Researcher: The target is an ester cyclase from Cyanophyceae, possibly just one domain of it, and the binder is a nanobody.

Target sequence: MSCTENCGIDALRVYHESFFDDFFAAFPDIQIEIVQQVAEGDRVVSYIISHGKHSGSFYGIAPTGRSISTSVIRIDRVQDGKIAEHWSVSDAAGLMQQLQS

Starting nanobody: EVQLVESGGGLVQAGGSLRLSCAASGRTSNLYAMGWFRQAPGKERTFVARILWSKGSTYYADSVKGRFTISRDNAKNTVYLQMNSLKPEDTAIYYCAAVFELSLGSLIQYWGQGTQVTVSS

Predicted structure:
């Protein structure tokens, strides 16, 4: 998840919430599954797959009725039971290919 | 940790009604959405309904639209599913699902243990 120029923490939070609203409107049946998780020291790496059906408009693409699968790999540094740092990579191109093909 | 406790399942005649509840307890801050899925014997778990916690937007599977209503009580961290005009094909284990937003835009999903709904003909 990224924020383009001039983002503060409040702008980043608003961006994330707007994306999730759009995502759930398009895939209201989404299920989120941690497929694999490994830890070393204070870092946890999670491989997450989300599954859903394209039943609403998403970024201008009309509902296709297709089942989709999209993935995220995230790295979290945990301190005092909280996520202190977070990095992630998502397969946005793969998701768009599923919606367009 | 989060725990989800479903209640309200049971046996009912076709055409009847049931109301399911699911209460979230534990670390419930940043609750983003709650919903219901169901699984009939020998079949995959399928979506029933979802409600976004802050906005209250609702979504339904086509098979239940007009018969089922999802609602929430934000103060109790509880979601409800009012099921009317029940049919034998609604027979399933109903699972509560809750989605929480972690810091920096990540989502995590928890499942309840499930509650049996049986609709006799």
């Amino acid at each position: 998840m990224s924020c383009t120029e001039n983002c503060g923490i409040d702008a980043l939070r608003v961006y994330h919430e707007s994306f999730f609203d759009d995502f759930f409107a398009a895939f209201p049946d989404i299920q989120i599954e941690i497929v694999q998780q490994v830890a070393e020291g204070d870092r946890v790496v999670s491989y997450i797959i989300s599954h859903g059906k394209h039943s609403g408009s998403f970024y201008g693409i009309a509902p296709t009725g297709r089942s989709i699968s999209t993935s995220v790999i995230r790295i979290d540094r945990v301190q005092d039971g909280k996520i202190a740092e977070h990095w992630s990579v998502s397969d946005a191109a793969g998701l768009m290919q599923q919606l367009q093909s | 940790e989060v725990q989800l406790v479903e209640s309200g399942g049971g046996l009912v005649q076709a055409g009847g009604s049931l109301r399911l509840s699911c209460a979230a307890s534990g670390r419930t801050s940043n609750l983003y959405a709650m919903g219901w899925f169901r699984q009939a014997p020998g079949k995959e778990r399928t979506f029933v309904a979802r409600i976004l916690w802050s906005k209250g937007s609702t979504y339904y599977a086509d098979s239940v639209k007009g018969r089922f209503t999802i609602s929430r009580d934000n103060a109790k961290n509880t979601v409800y599913l009012q099921m009317n005009s029940l049919k034998p094909e609604d027979t399933a284990i109903y699972y509560c699902a809750a989605v929480f937003e972690l810091s920096l835009g990540s989502l995590i999903q928890y499942w309840g243990q499930g509650t049996q709904v049986t609709v006799s003909s």

Where is the site?

Modeller: It spans a helical face bearing target F20, D21 and F24, the P28–I30 loop, and strand residues including I32, R74 and H86. Numbering is sequential along each chain, not by an antibody scheme. All structures and outcomes here are computed, not measured in an assay.

Researcher: Is binding worse or better with Y59N/S103G/L104I/Q109R? Binder Y59 rests on target A25 and P28, and L104 on H86; S103 and Q109 only graze the target.

Modeller: Far worse, by prediction. No reliable pose emerges, so the contacts cannot single out a cause.

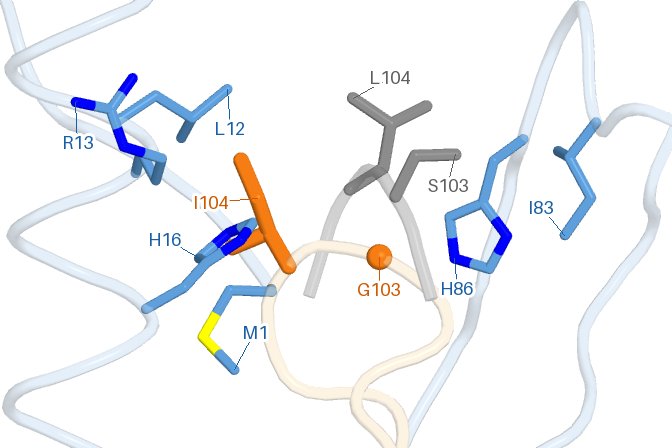
L104I and S103G laid onto the parent pose near target H16, I83 and H86, with old side chains gray, new ones orange and target residues blue. Dashes in these pictures mark polar contacts in a single prediction; the text goes by what most predictions agree on, which may be fewer bonds.

Researcher: What happens with K55G/Y59A/V99I/L104M? Binder K55 forms a salt bridge with target D21, V99 touches F24, and Y59 and L104 sit as before.

Modeller: Predicted binding decreases. M104 reaches target I83, E85 and H86, and I99 keeps F24, but the salt bridge disappears and A59 touches only P28. Binder R50 also loses two backbone hydrogen bonds, gaining another. The losses probably outweigh the added packing.

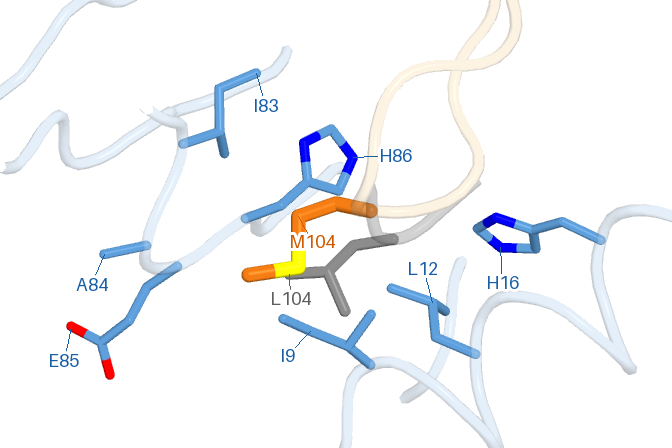
L104M near target I83, E85 and H86.

Researcher: Would R50K/Y59F bind differently? Beside Y59 in CDR2, binder R50 lies against target F24 and hydrogen-bonds to the P28 and I30 backbone.

Modeller: Yes, far more weakly in the prediction, with no dependable pose. Lysine keeps the charge but may not bridge two backbone groups as arginine can, though Y59F could contribute.

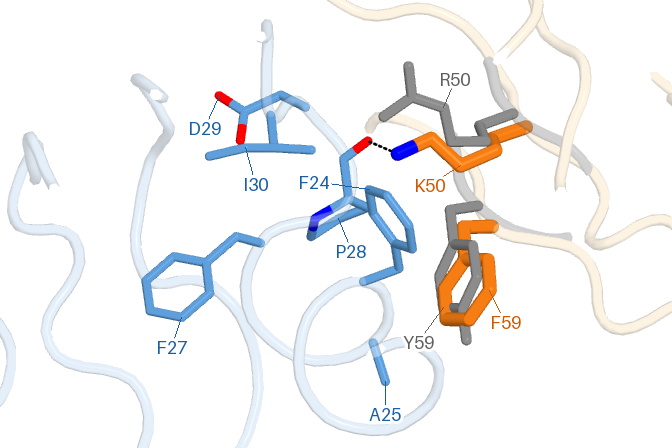
R50K and Y59F near target F24, P28 and I30.

Researcher: Is R50K/S106D worse or better? Besides R50's loop bonds, it alters binder S106, which hydrogen-bonds to target R74.

Modeller: It is predicted to be far worse, again without a trustworthy pose. R50K is common to both designs, which casts suspicion on it without isolating it.

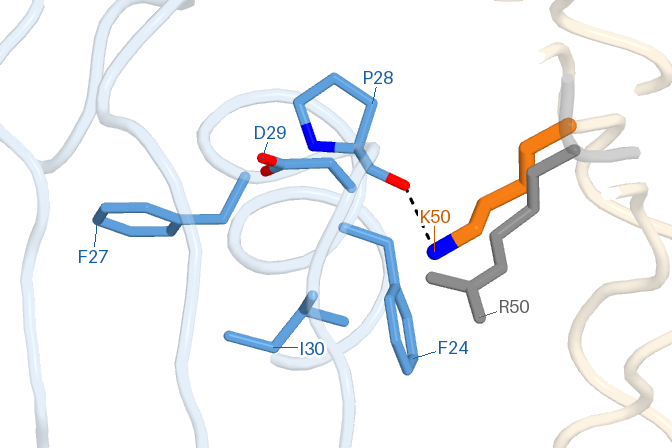
R50K near target F24, P28 and I30.

Researcher: Suppose I introduce Y59A/S103A, where binder Y59 covers target A25 and P28 and S103 brushes I83?

Modeller: Computed binding falls. A103 still brushes I83, while A59 loses A25. As in the earlier Y59A design, binder R50 trades its P28 and I30 bonds for one to the F24 backbone, so the tyrosine may help position it.

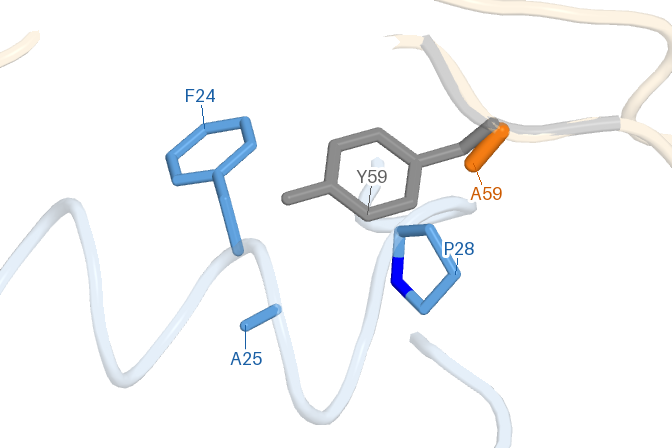
Y59A near target A25 and P28.

Researcher: Would N30S/S57T/L104S/S106D make a difference? Binder N30 and S57 have no stable contact; L104 touches target H86, and S106 bonds to R74.

Modeller: Essentially none is predicted. D106 forms a salt bridge with target R74, and S104 bonds to R74 and touches I83. These may merely offset the lost leucine packing. S106D is tolerated here, which further implicates R50K.

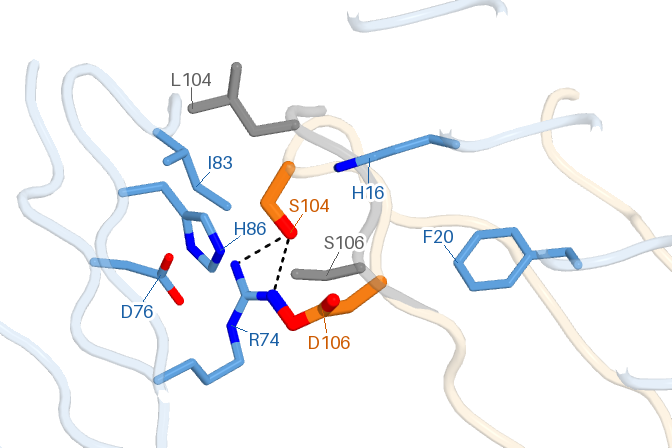
L104S and S106D near target R74, I83 and H86.

Researcher: Worse or better with L104G/L107D? In CDR3, L104 meets target H86, and L107 nestles among F20, F24 and I32.

Modeller: Far worse in the model, with no credible pose. Burying a carboxylate in that hydrophobic patch is the likelier cost, although glycine may also loosen the loop.

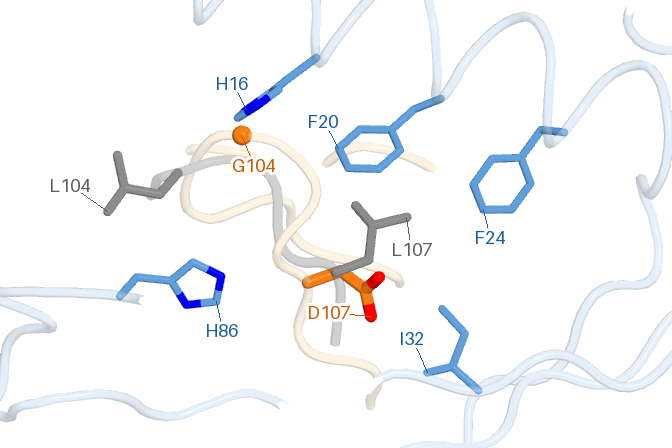
L107D and L104G laid onto the parent pose near target F20, F24, I32 and H86.

Researcher: What does E101L/S106D do? Binder E101 touches target F20 near the like-charged E17, and S106 bonds to R74.

Modeller: Predicted binding stays about level. L101 contacts target H16, E17 and F20, while D106 bonds to H86 and S88. Removing the repulsion brings no net gain, perhaps because the R74 bond also goes.

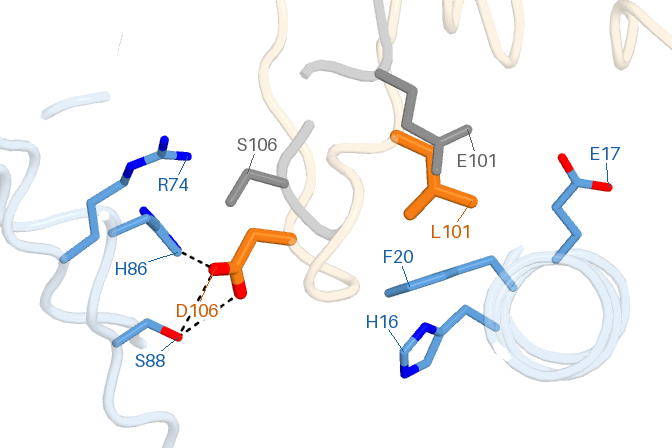
E101L and S106D near target E17, F20, H86 and S88.

Researcher: Would L52I/G105A bind differently? Binder L52 leans on target F24, and the G105 backbone bonds to H16.

Modeller: Yes, the prediction is weaker. I52 keeps F24, while A105 touches H16 without the hydrogen bond. The loop may need glycine's flexibility, but the reshaped side chain at 52 could matter too.

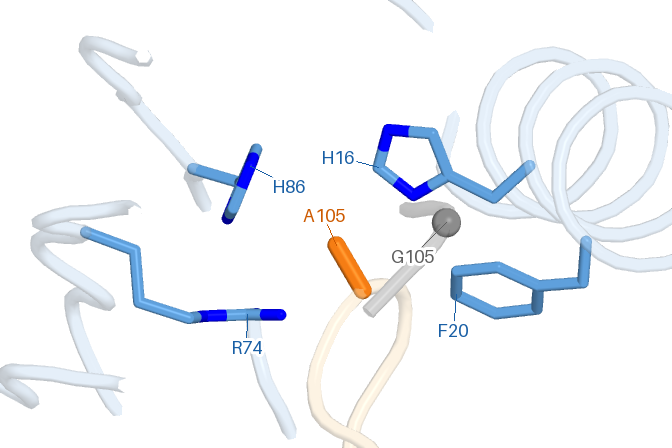
G105A near target H16 and F20.

Researcher: Is S54R/S106G worse or better? Binder S54 makes no lasting contact, and S106 has its bond to target R74.

Modeller: Better, as modelled, and this becomes the parent sequence. R54 forms a salt bridge with target E17, despite nearby R13. G106 only skims F20 and R74, but binder L104 adds packing on I83 and E85. Both the charge pair and a resettled CDR3 may help.

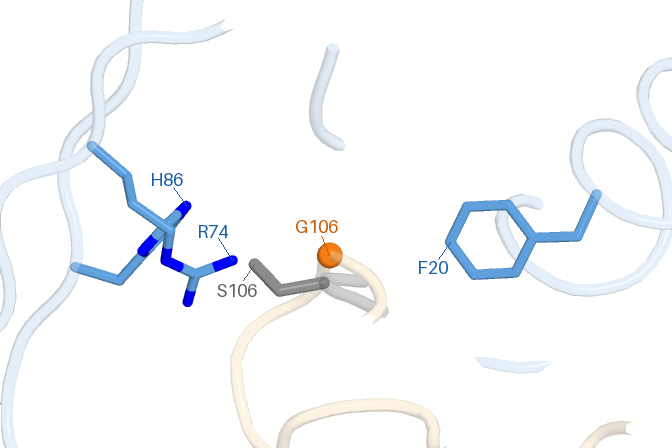
S106G near target F20, R74 and H86.

Researcher: What follows from R54K/V99L/G105R/G106Y? Binder R54 pairs with target E17, V99 touches F24, the G105 backbone now bonds to R74, and G106 makes little contact.

Modeller: A large predicted drop. L99 keeps F24, R105 meets H16, and Y106 meets I48 and R74, but K54 loses the salt bridge. Binder L104 also leaves I83 and E85, suggesting that the bulky replacements displace the loop.

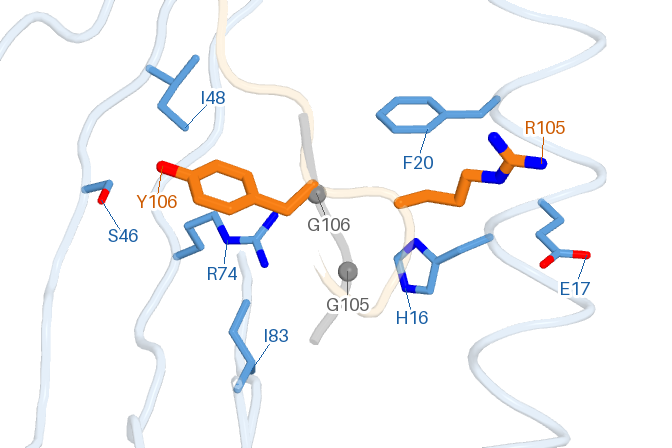
G105R and G106Y near target H16, I48 and R74, with the old binder laid onto the new pose.

Researcher: Would N30S/E101Y/S103D/L104P change anything? Binder N30 has no steady partner, E101 touches target F20, S103 grazes I83, and L104 covers I83, E85 and H86.

Modeller: Yes, stronger binding is predicted, making this the parent sequence. Y101 touches F20, D103 lies loosely by R74 and I83, and P104 keeps only H86. The contacts don't explain the gain; proline might stiffen the loop in a useful shape.

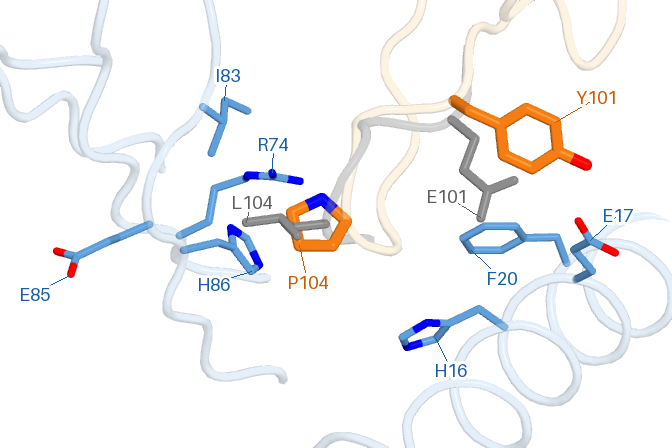
L104P and E101Y near target F20 and H86.

Researcher: Is R50Y/G106D worse or better? Binder R50 still touches target F24 and holds the P28 and I30 backbone; G106 skims F20 and R74.

Modeller: Far worse, computationally. D106 pairs with R74 and bonds to H86, while Y50 keeps F24 but neither backbone bond. Aspartate at 106 is tolerated in earlier designs, so losing arginine is the likelier cause.

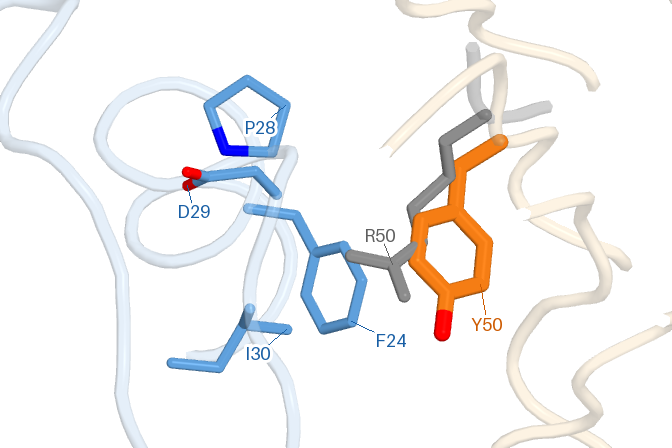
R50Y near target F24, P28 and I30.

Researcher: And if I introduce R50F/G105Q? Binder R50 has those same contacts, and G105 now lightly touches target H16 and F20.

Modeller: Expected binding decreases. Q105 touches H16 and bonds to H86, which binder P104 leaves. F50 keeps F24, but its ring cannot donate hydrogen bonds, again suggesting that packing alone is insufficient there.

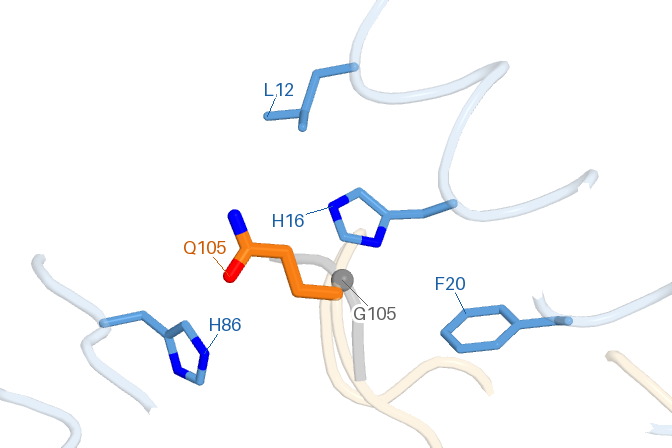
G105Q near target H16 and H86.

Researcher: Would K55I/L107M bind differently? Binder K55 pairs with target D21, and L107 sits among F20, F24 and I32.

Modeller: Yes, more weakly by prediction. M107 keeps all three neighbours, and I55 merely touches D21, although binder R54 picks up a salt bridge there. Losing lysine's charge or leucine's shape could be responsible.

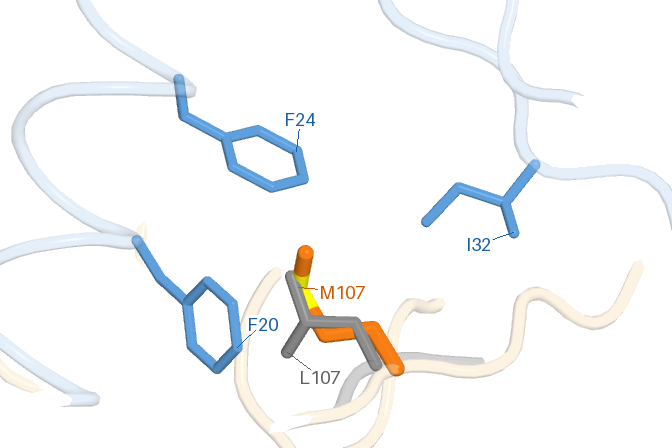
L107M near target F20, F24 and I32.

Researcher: Worse or better with Y32F/K55S/P104D/L107G? Binder Y32 packs against and hydrogen-bonds to the target's F20–F24 stretch. K55 pairs with D21, P104 touches H86, and L107 fills the hydrophobic patch.

Modeller: The prediction is far worse. D104 gains bonds to R74 and H86, but F32 keeps only the packing, S55 loses D21, and G107 leaves the patch largely empty. Peripheral polar gains apparently cannot repay these central losses.

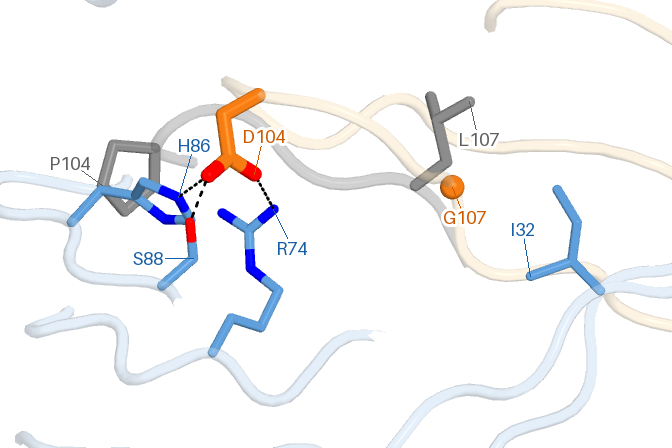
P104D and L107G near target I32, R74 and H86, with the old binder laid onto the new pose.

Researcher: What happens with L52V/G106A? Binder L52 rests on target F24, and G106 skims F20 and R74.

Modeller: Modelled binding declines. The shorter V52 no longer reaches F24. A106 gains no contact, while binder L102 loses R74 and P104 loses H86. Either lost reach or a nudged loop could account for it.

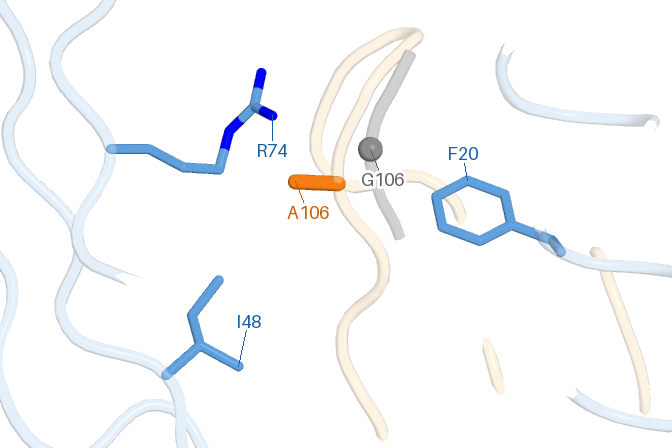
G106A near target F20 and R74.

Researcher: Would Y59L/D103T/G105L/L107K make a difference? Binder Y59 covers target A25 and P28, L107 touches F20, F24 and I32, and D103 and G105 make only glancing contacts.

Modeller: Yes, predicted binding is far weaker, and the pose shifts. L59 keeps only P28, K107 is out of the patch, and binder R50 loses its loop bonds. A charge at 107 again looks unsuitable, though it isn't isolated.

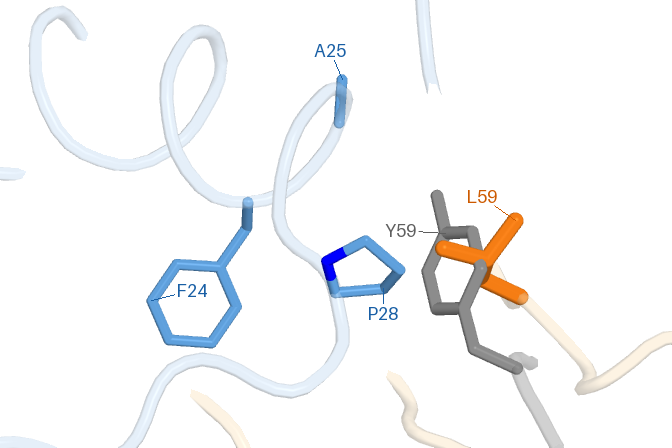
Y59L near target A25 and P28.

Researcher: Is S29D/S57I worse or better? Neither binder serine, in CDR1 or CDR2, touches the target consistently.

Modeller: Better, by prediction, so both are kept. The backbone of binder D29 hydrogen-bonds to target R13, while I57 makes no stable contact. Binder Y59 gains F24, and D103 gains R13. Added negative charge may suit that arginine, but the substitutions' effects can't be separated.

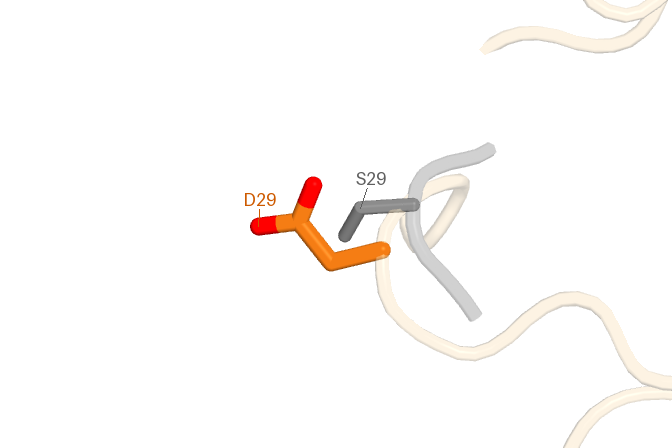
S29D, with no target residue close enough to be drawn.

Researcher: Which design is best overall?

Modeller: That last one, carrying S29D/N30S/S54R/S57I/E101Y/S103D/L104P/S106G. It is predicted to bind far better than the start, with a confidently modelled interface.

Final nanobody: EVQLVESGGGLVQAGGSLRLSCAASGRTDSLYAMGWFRQAPGKERTFVARILWRKGITYYADSVKGRFTISRDNAKNTVYLQMNSLKPEDTAIYYCAAVFYLDPGGLIQYWGQGTQVTVSS

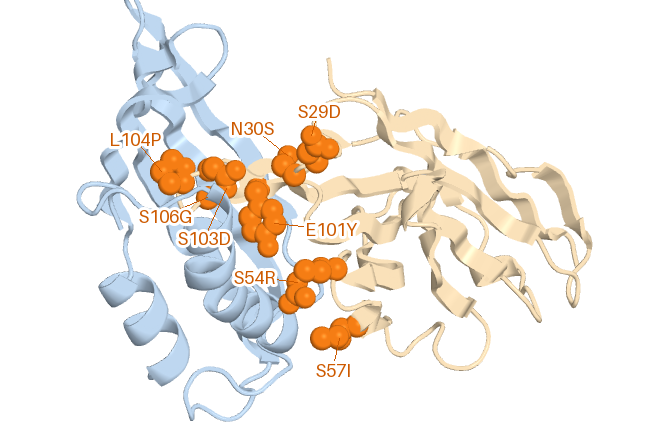
The final complex, with the target pale blue, the binder pale orange and side chains that differ from the start as orange spheres.

Researcher: What does this target want from a binder?

Modeller: The predictions favor hydrophobic cover for target F20, F24 and I32, shared among binder Y32, L52, V99, Y101 and L107. They favor arginine at 50 to hold the target's P28 and I30 backbone, with tyrosine at 59 over A25 and P28. Around that core, charges are complementary: binder R54 and K55 meet target E17 and D21, and D103 meets R13. In CDR3, proline at 104 sits against target H86, followed by glycines at 105 and 106.

They disfavor replacing R50, shrinking Y59, removing K55's charge, giving 105 a side chain, and charging or emptying 107, although all these lessons come from combined substitutions. Extra bonds to target R74 or H86 do not appear to compensate for a disturbed core.